# Minibinder variants against antibiotic biosynthesis monooxygenase

The target was antibiotic biosynthesis monooxygenase from Pseudomonadota.

Target sequence: MLKKLARPSTTLFRVDKFIVPAAARDEFLDQVSRTGALLGTLAGCLQSHILEQASRSGEVSIVTIVEWDRAESIEQARAEVRAMQRRMGVDPQEMLARLGIRADMASYSPVDQARG

Starting binder sequence: SSASAAENAGLSPEEIEAKKRRQSARLLRRYNRSVEVVLASPGASRAETMELLRLMLEAFKRQMRRIAAQ

All structures and binding effects described here were predicted by computation, and none was measured.

## E48I

With E48I in place, the binder was predicted to underperform the starting design, which served as the initial reference. Binder E48, in helix 3, lay against target M88. Isoleucine kept that contact and reached target R34, but binder Q63 lost its hydrogen bond to the backbone of target A43. The added nonpolar contact apparently did not repay the loss, and E48 was retained.

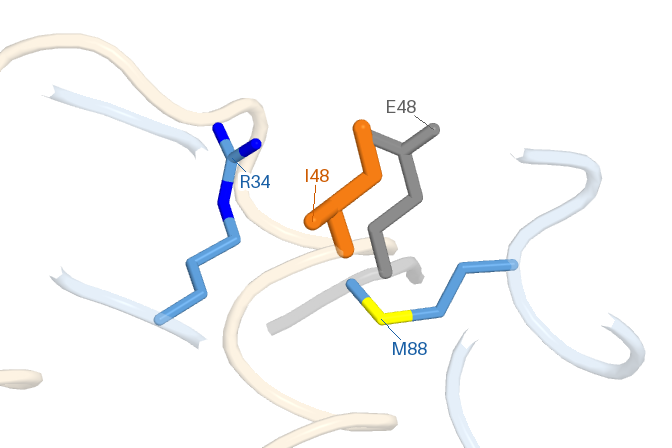
E48I beside target R34 and M88, with the old side chain in gray, the new one in orange and target residues in blue. These views use one predicted model apiece and draw its polar contacts as dashes; only those that persist from model to model count as bonds in the text.

## R30Y/A59Y

In the R30Y/A59Y mutant, predicted recognition of the target was far poorer than in the reference. Binder R30, in helix 2, had rested on target G40, while A59, in helix 3, grazed target T41 and L42. The mutant could not be placed reliably on the target. Aromatic rings may have crowded this close approach, but neither swap was tested alone.

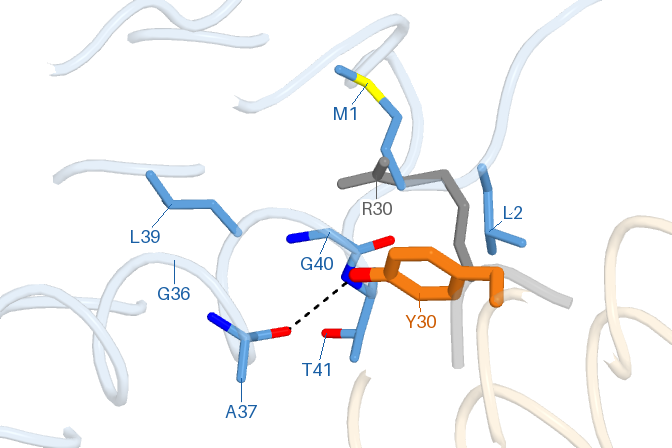
R30Y with target residues including G36, A37, G40 and T41.

## R30Y/L52N

The affinity of the R30Y/L52N mutant was predicted to sink far below that of the reference. Binder L52, in helix 3, had sat against target R34 and M84, and a polar asparagine would be a poor partner for the methionine. No dependable complex emerged, however, and the tyrosine at position 30 could also have been responsible.

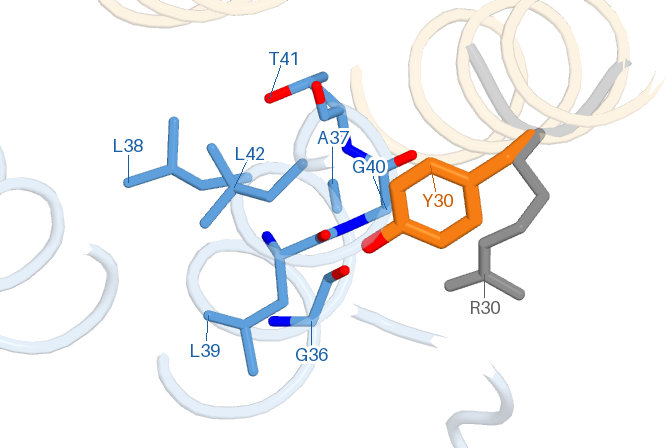
R30Y laid onto the reference pose, with target G36 through L42.

## R30I/L52D

With R30I/L52D in place, the binder fell far short of the reference in modelled binding, and its position on the target was uncertain. The swaps put a branched, nonpolar residue where arginine had met target G40, and a charge where leucine had met target R34 and M84. Any attraction between aspartate and target R34 was evidently insufficient to rescue the pair.

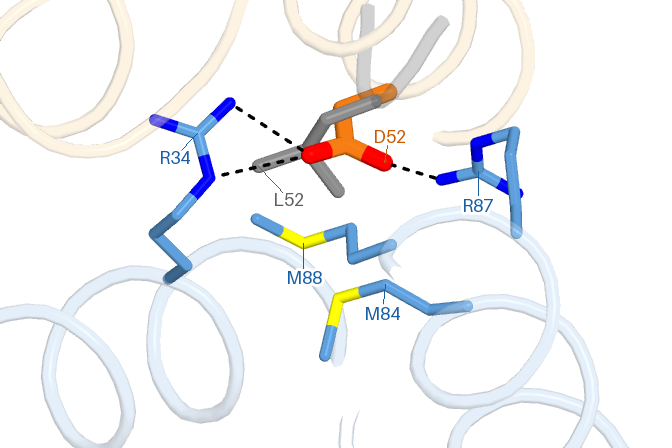
L52D with target R34, M84, R87 and M88.

## S34M/E51W

In the S34M/E51W mutant, computed recognition was much poorer than in the reference, with no credible binding mode. Binder S34, in helix 2, had nestled against target A37 and hydrogen-bonded to its backbone, while E51, in helix 3, formed a salt bridge with target R87. Both replacements were bulkier and ill-suited to those polar interactions, so either could have contributed.

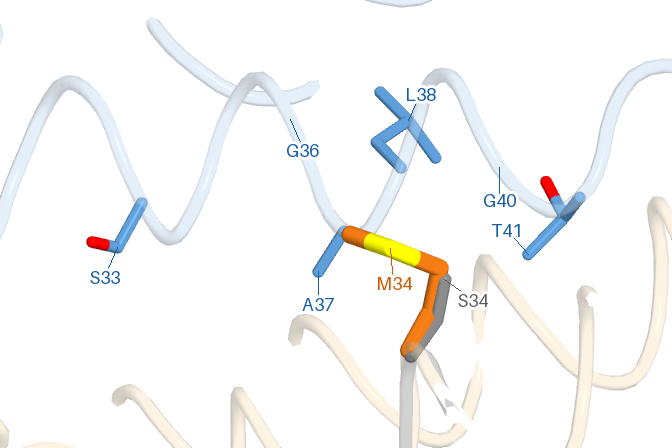
S34M laid onto the reference pose, with target residues including S33, G36 and A37.

## L27M/S34T

The expected affinity of the L27M/S34T mutant dropped far below that of the reference. In helix 2, binder L27 had contacted target T41, and S34 had bonded to target A37. Although both swaps were conservative, no reliable arrangement was found. Threonine retains a hydroxyl, but its extra methyl may have fitted poorly so near the target backbone; an effect of the methionine could not be excluded.

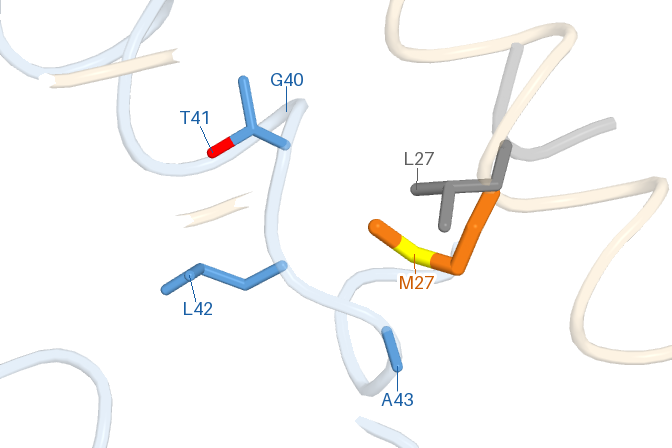
L27M with target G40, T41, L42 and A43.

## Y31S

With Y31S in place, the binder was predicted to underperform the reference by a wide margin. Binder Y31, in helix 2, had leaned on target T41, and the serine mutant had no well-defined placement. This single swap suggested that a small hydroxyl-bearing residue could not replace the broad packing surface of tyrosine.

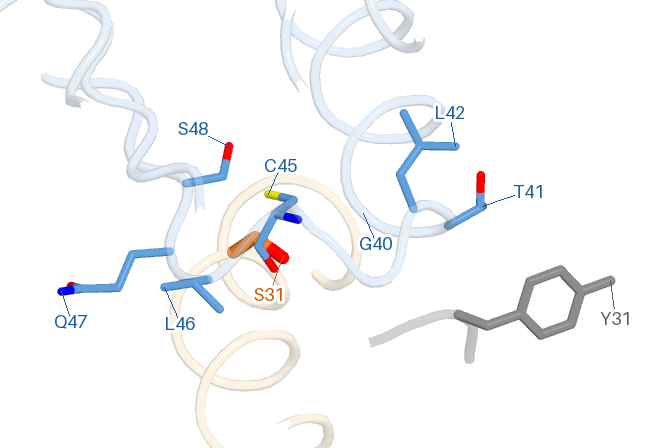
Y31S laid onto the reference pose, with target residues including G40, T41 and L42.

## Y31K

In the Y31K mutant, predicted recognition was also far poorer than in the reference, and the complex was again uncertain. Lysine offered length but was flexible and charged. Together with the serine result, this implied that the aromatic ring mattered, whether for covering target T41 or for supporting the binder's own fold. The starting design remained the reference.

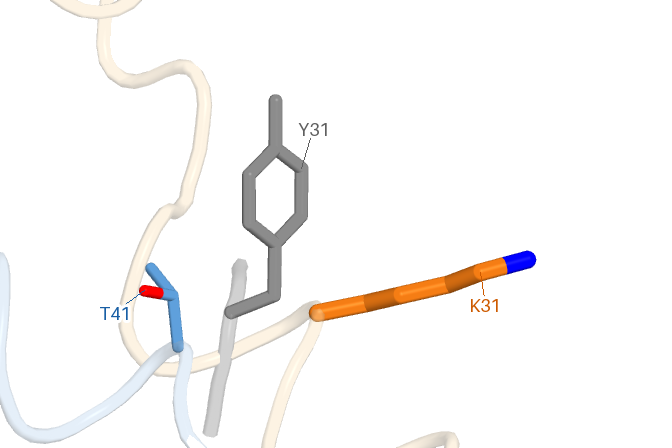
Y31K laid onto the reference pose, with target T41.

## L55I

The affinity of the L55I mutant was predicted to rise far above that of the reference. Leucine at this helix 3 position had contacted target M84 and R87, and isoleucine extended that contact to M88. Binder L52 also reached target M88 as binder E48 drew away from it, and binder E58 gained a salt bridge with target R87. Moving the side-chain branch nearer the backbone seemed to improve the fit to this methionine-rich helix. The mutant became the reference.

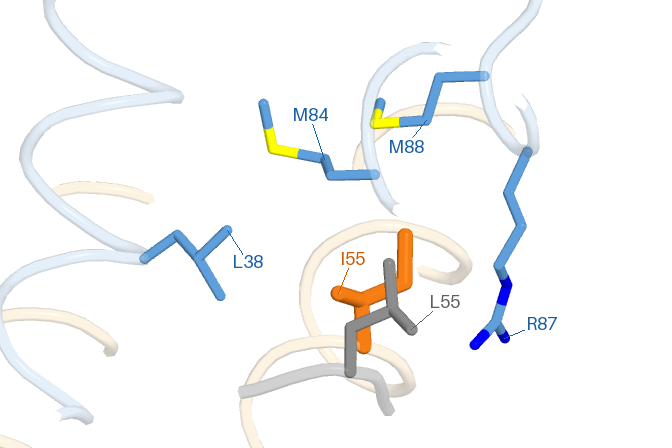
L55I with target L38, M84, R87 and M88.

## E7F/E48D

With E7F/E48D in place, the binder matched the reference in predicted binding. Phenylalanine removed the salt bridge from binder E7, in helix 1, to target R70 and found no lasting contact. Aspartate at position 48 settled against target M88, which glutamate had only brushed. The effects were either small or mutually offsetting, and neither swap was kept.

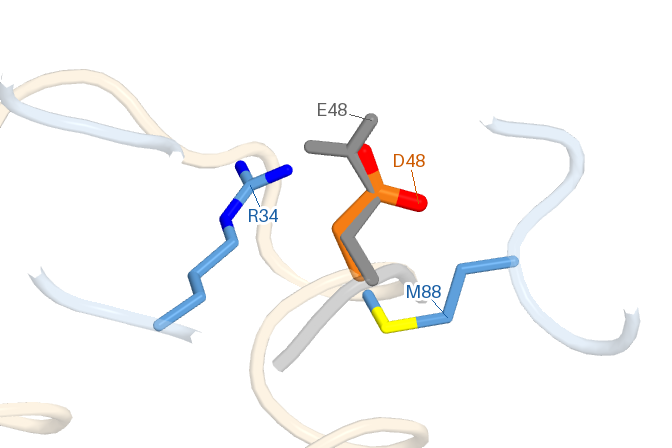
E48D with target R34 and M88.

## G43Q/F60L

In the G43Q/F60L mutant, computed recognition was about equal to that of the reference. Glutamine in the binder loop made fuller contact with target D30 than glycine had, binder S41 gained a hydrogen bond to the same aspartate, and binder E48 reached target R34. Position 60, in helix 3, only skimmed target T41 with either side chain. The extra contacts brought no evident net benefit, and the swaps were set aside.

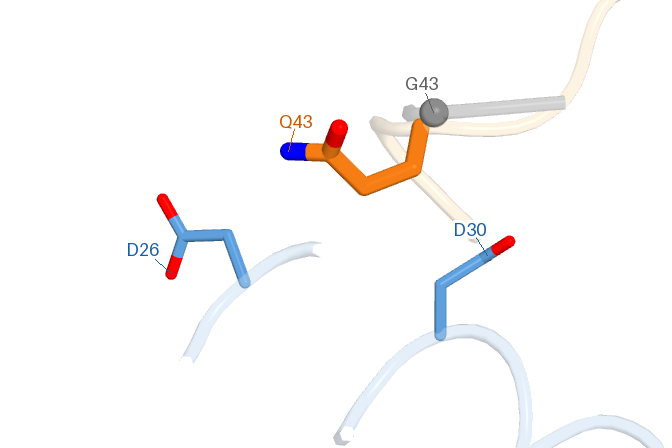
G43Q with target D26 and D30.

## S4D/Q63S

The modelled affinity of the S4D/Q63S mutant rose above that of the reference. Binder S4, in helix 1, had lacked a stable partner, whereas aspartate formed a salt bridge with target R70. In helix 3, serine preserved the contacts of Q63 with target L42 and A43, including the hydrogen bond to the A43 backbone, and added one to the backbone of target T41. Binder Y31 also gained a main-chain hydrogen bond with target G40.

The shorter serine may have allowed a closer approach to the target loop, although its contribution could not be separated from that of the new charge pair. Both swaps were carried forward.

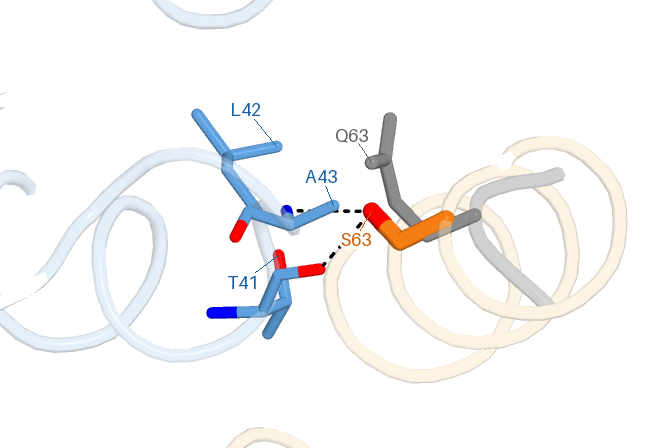
Q63S with target T41, L42 and A43.

## R26K/E48N

With R26K/E48N in place, the binder was predicted to perform about as well as the reference. Binder R26, in helix 2, had touched target L5, but lysine made no persistent contact. Asparagine at position 48 lay more fully against target M88, while the bond between binder Y31 and target G40 disappeared. As with aspartate, a shorter polar residue at position 48 seemed tolerable. The reference was unchanged.

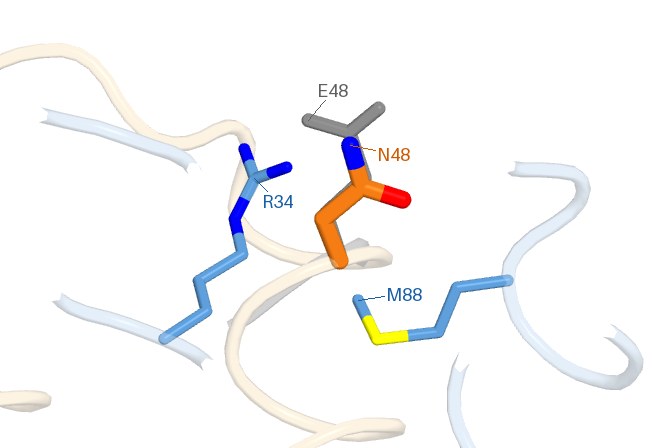
E48N with target R34 and M88.

## R30N/E58A

In the R30N/E58A mutant, predicted recognition improved over the reference. Binder R30 had by then contacted target G40 and C45 and hydrogen-bonded to the backbones of L42 and C45. Asparagine kept the G40 contact and the C45 bond, while alanine at position 58 gave up the helix 3 salt bridge to target R87. Elsewhere, binder R26 met target L46, and binder E7 no longer sat near the like charge of target D69.

The swapped residues themselves lost interactions, so their contacts did not explain the gain, which may have come from the adjustments elsewhere. Both swaps entered the reference.

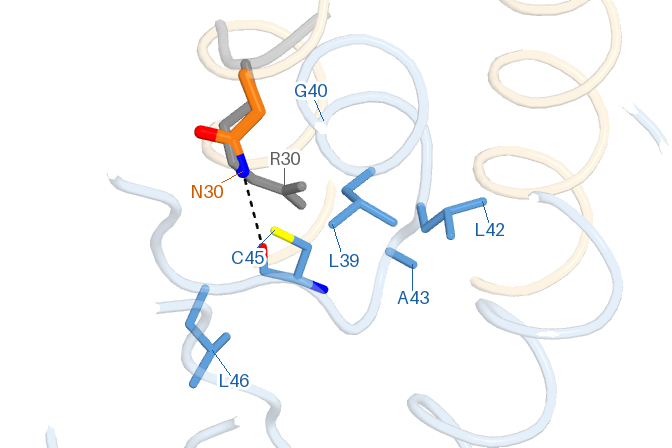
R30N with target residues including G40, L42, C45 and L46.

## N30E/I55V

The computed affinity of the N30E/I55V mutant sank below that of the reference. Glutamate still touched target G40 but lost the bond to the C45 backbone, plausibly because it lacks the hydrogen-bond donor that asparagine and arginine share. Binder R26 bonded there instead. Valine, a carbon smaller than isoleucine, retained target R87 but lost M84 and M88. Either loss could have accounted for the decline, and neither swap was kept.

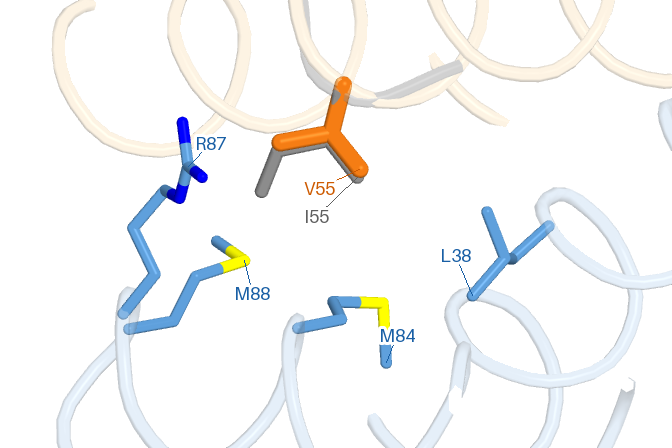
I55V with target L38, M84, R87 and M88.

## I55W/M56W

With I55W/M56W in place, the binder was predicted to fare far worse than the reference. In helix 3, I55 had fitted against target M84, R87 and M88, and M56 against target A37 and T41. No trustworthy complex was obtained, perhaps because adjacent tryptophans exceeded the space between these target helices.

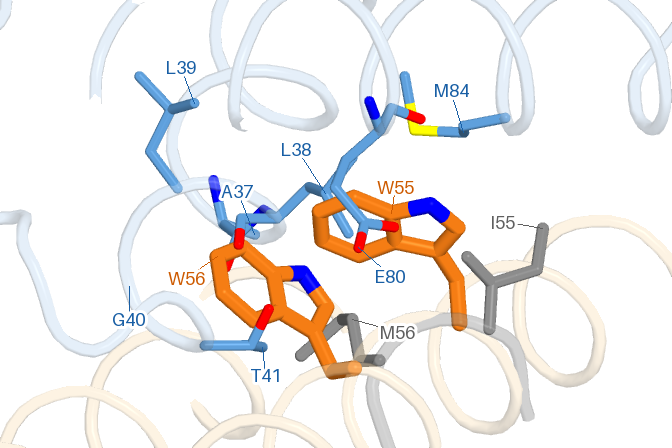
I55W/M56W laid onto the reference pose, with target residues including A37, L38, T41 and M84.

## E7K/S34R

In the E7K/S34R mutant, modelled recognition was far poorer than in the reference. Lysine replaced the salt bridge to target R70 with a contact between like charges, and arginine touched target A37 without the backbone hydrogen bond made by serine. Binder A3 also lost contact with target R70, and binder N30 and Y31 lost their bonds to target C45 and G40, respectively. Repulsion and added bulk may both have loosened the interface.

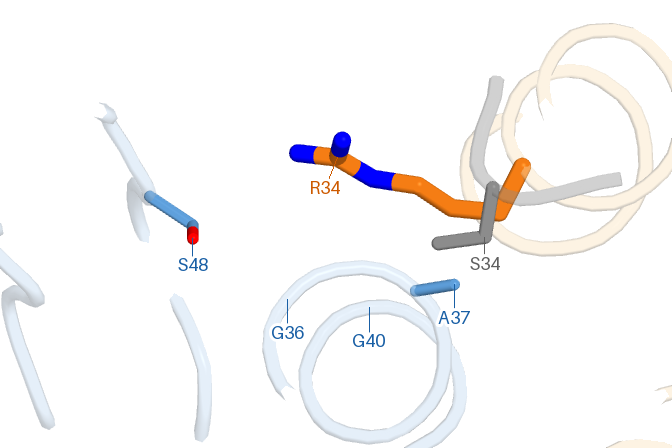
S34R with target G36, A37, G40 and S48.

## R22M

The affinity of the R22M mutant was predicted to stay level with that of the reference. Binder R22, in helix 2, had rested against target L5, whereas methionine only grazed target L2 and A6. Contact with this N-terminal stretch therefore appeared to matter little, and R22 was retained.

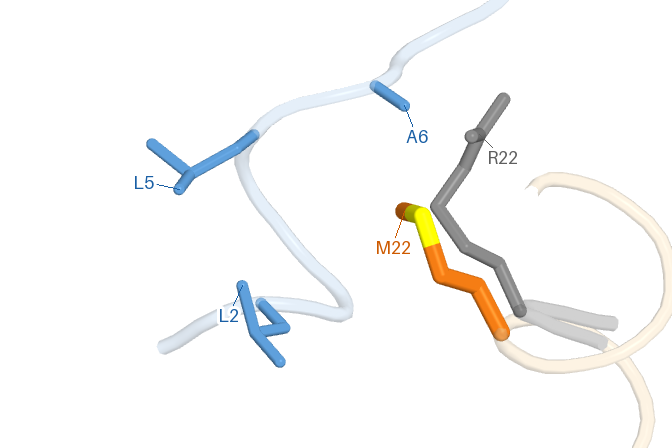
R22M with target L2, L5 and A6.

## S34N

With S34N in place, the binder underperformed the reference in predicted binding. Asparagine stayed against target A37 but did not hydrogen-bond to its backbone. Binder N30 lost its packing and Y31 its main-chain bond with target G40, and binder R66 lost a hydrogen bond to target Q76. Consistent with the other mutants at position 34, even modest enlargement seemed to disturb the fit. The swap was not kept.

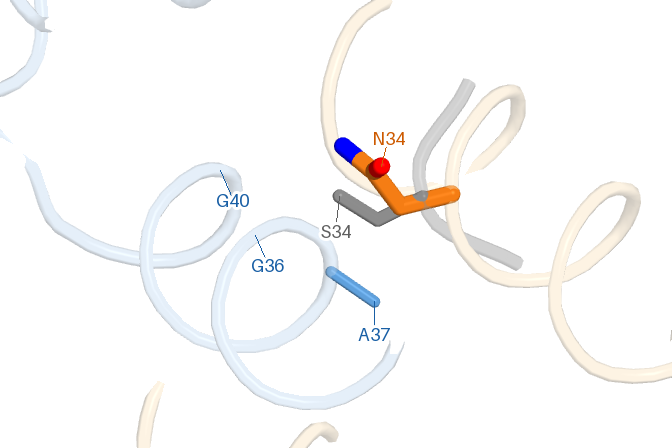
S34N with target G36, A37 and G40.

## Final design and interface preferences

The best design was S4D/R30N/L55I/E58A/Q63S. It was predicted to bind far better than the starting design, and its interface was modelled with confidence.

Final binder sequence: SSADAAENAGLSPEEIEAKKRRQSARLLRNYNRSVEVVLASPGASRAETMELLRIMLAAFKRSMRRIAAQ

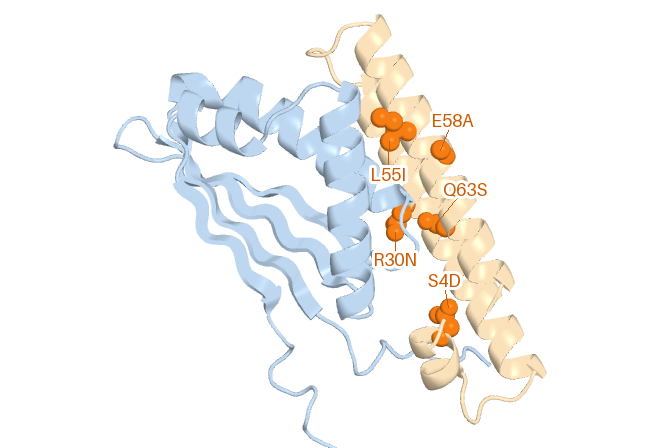
The whole final complex, with the target in pale blue, the binder in pale orange and the S4D/R30N/L55I/E58A/Q63S side chains as orange spheres.

The predictions favored medium-sized hydrophobic residues on binder helix 3, with L52 and I55 against target M84 and M88, and M56 against target A37 and T41. Isoleucine at position 55 was the only improvement traced to a single swap. Along the target backbone from A37 to C45, they favored compact hydrogen-bonding residues, namely binder S34, N30 and S63, with aromatic Y31 against target T41. At the edges, binder D4 and E7 paired with target R70, binder E51 with target R87, and binder R62 with target E80. Apart from positions 31, 34 and 55, these preferences rested on paired swaps or modelled contacts alone.

Binder positions 22, 26, 43 and 60 tolerated the swaps tried, and position 48 accepted polar residues but fared worse with isoleucine. The predictions argued against enlarging S34 or removing the ring of Y31 and, less directly, against polar residues at 52, bulky aromatics at 30, 55, 56 or 59, and a positive charge facing target R70.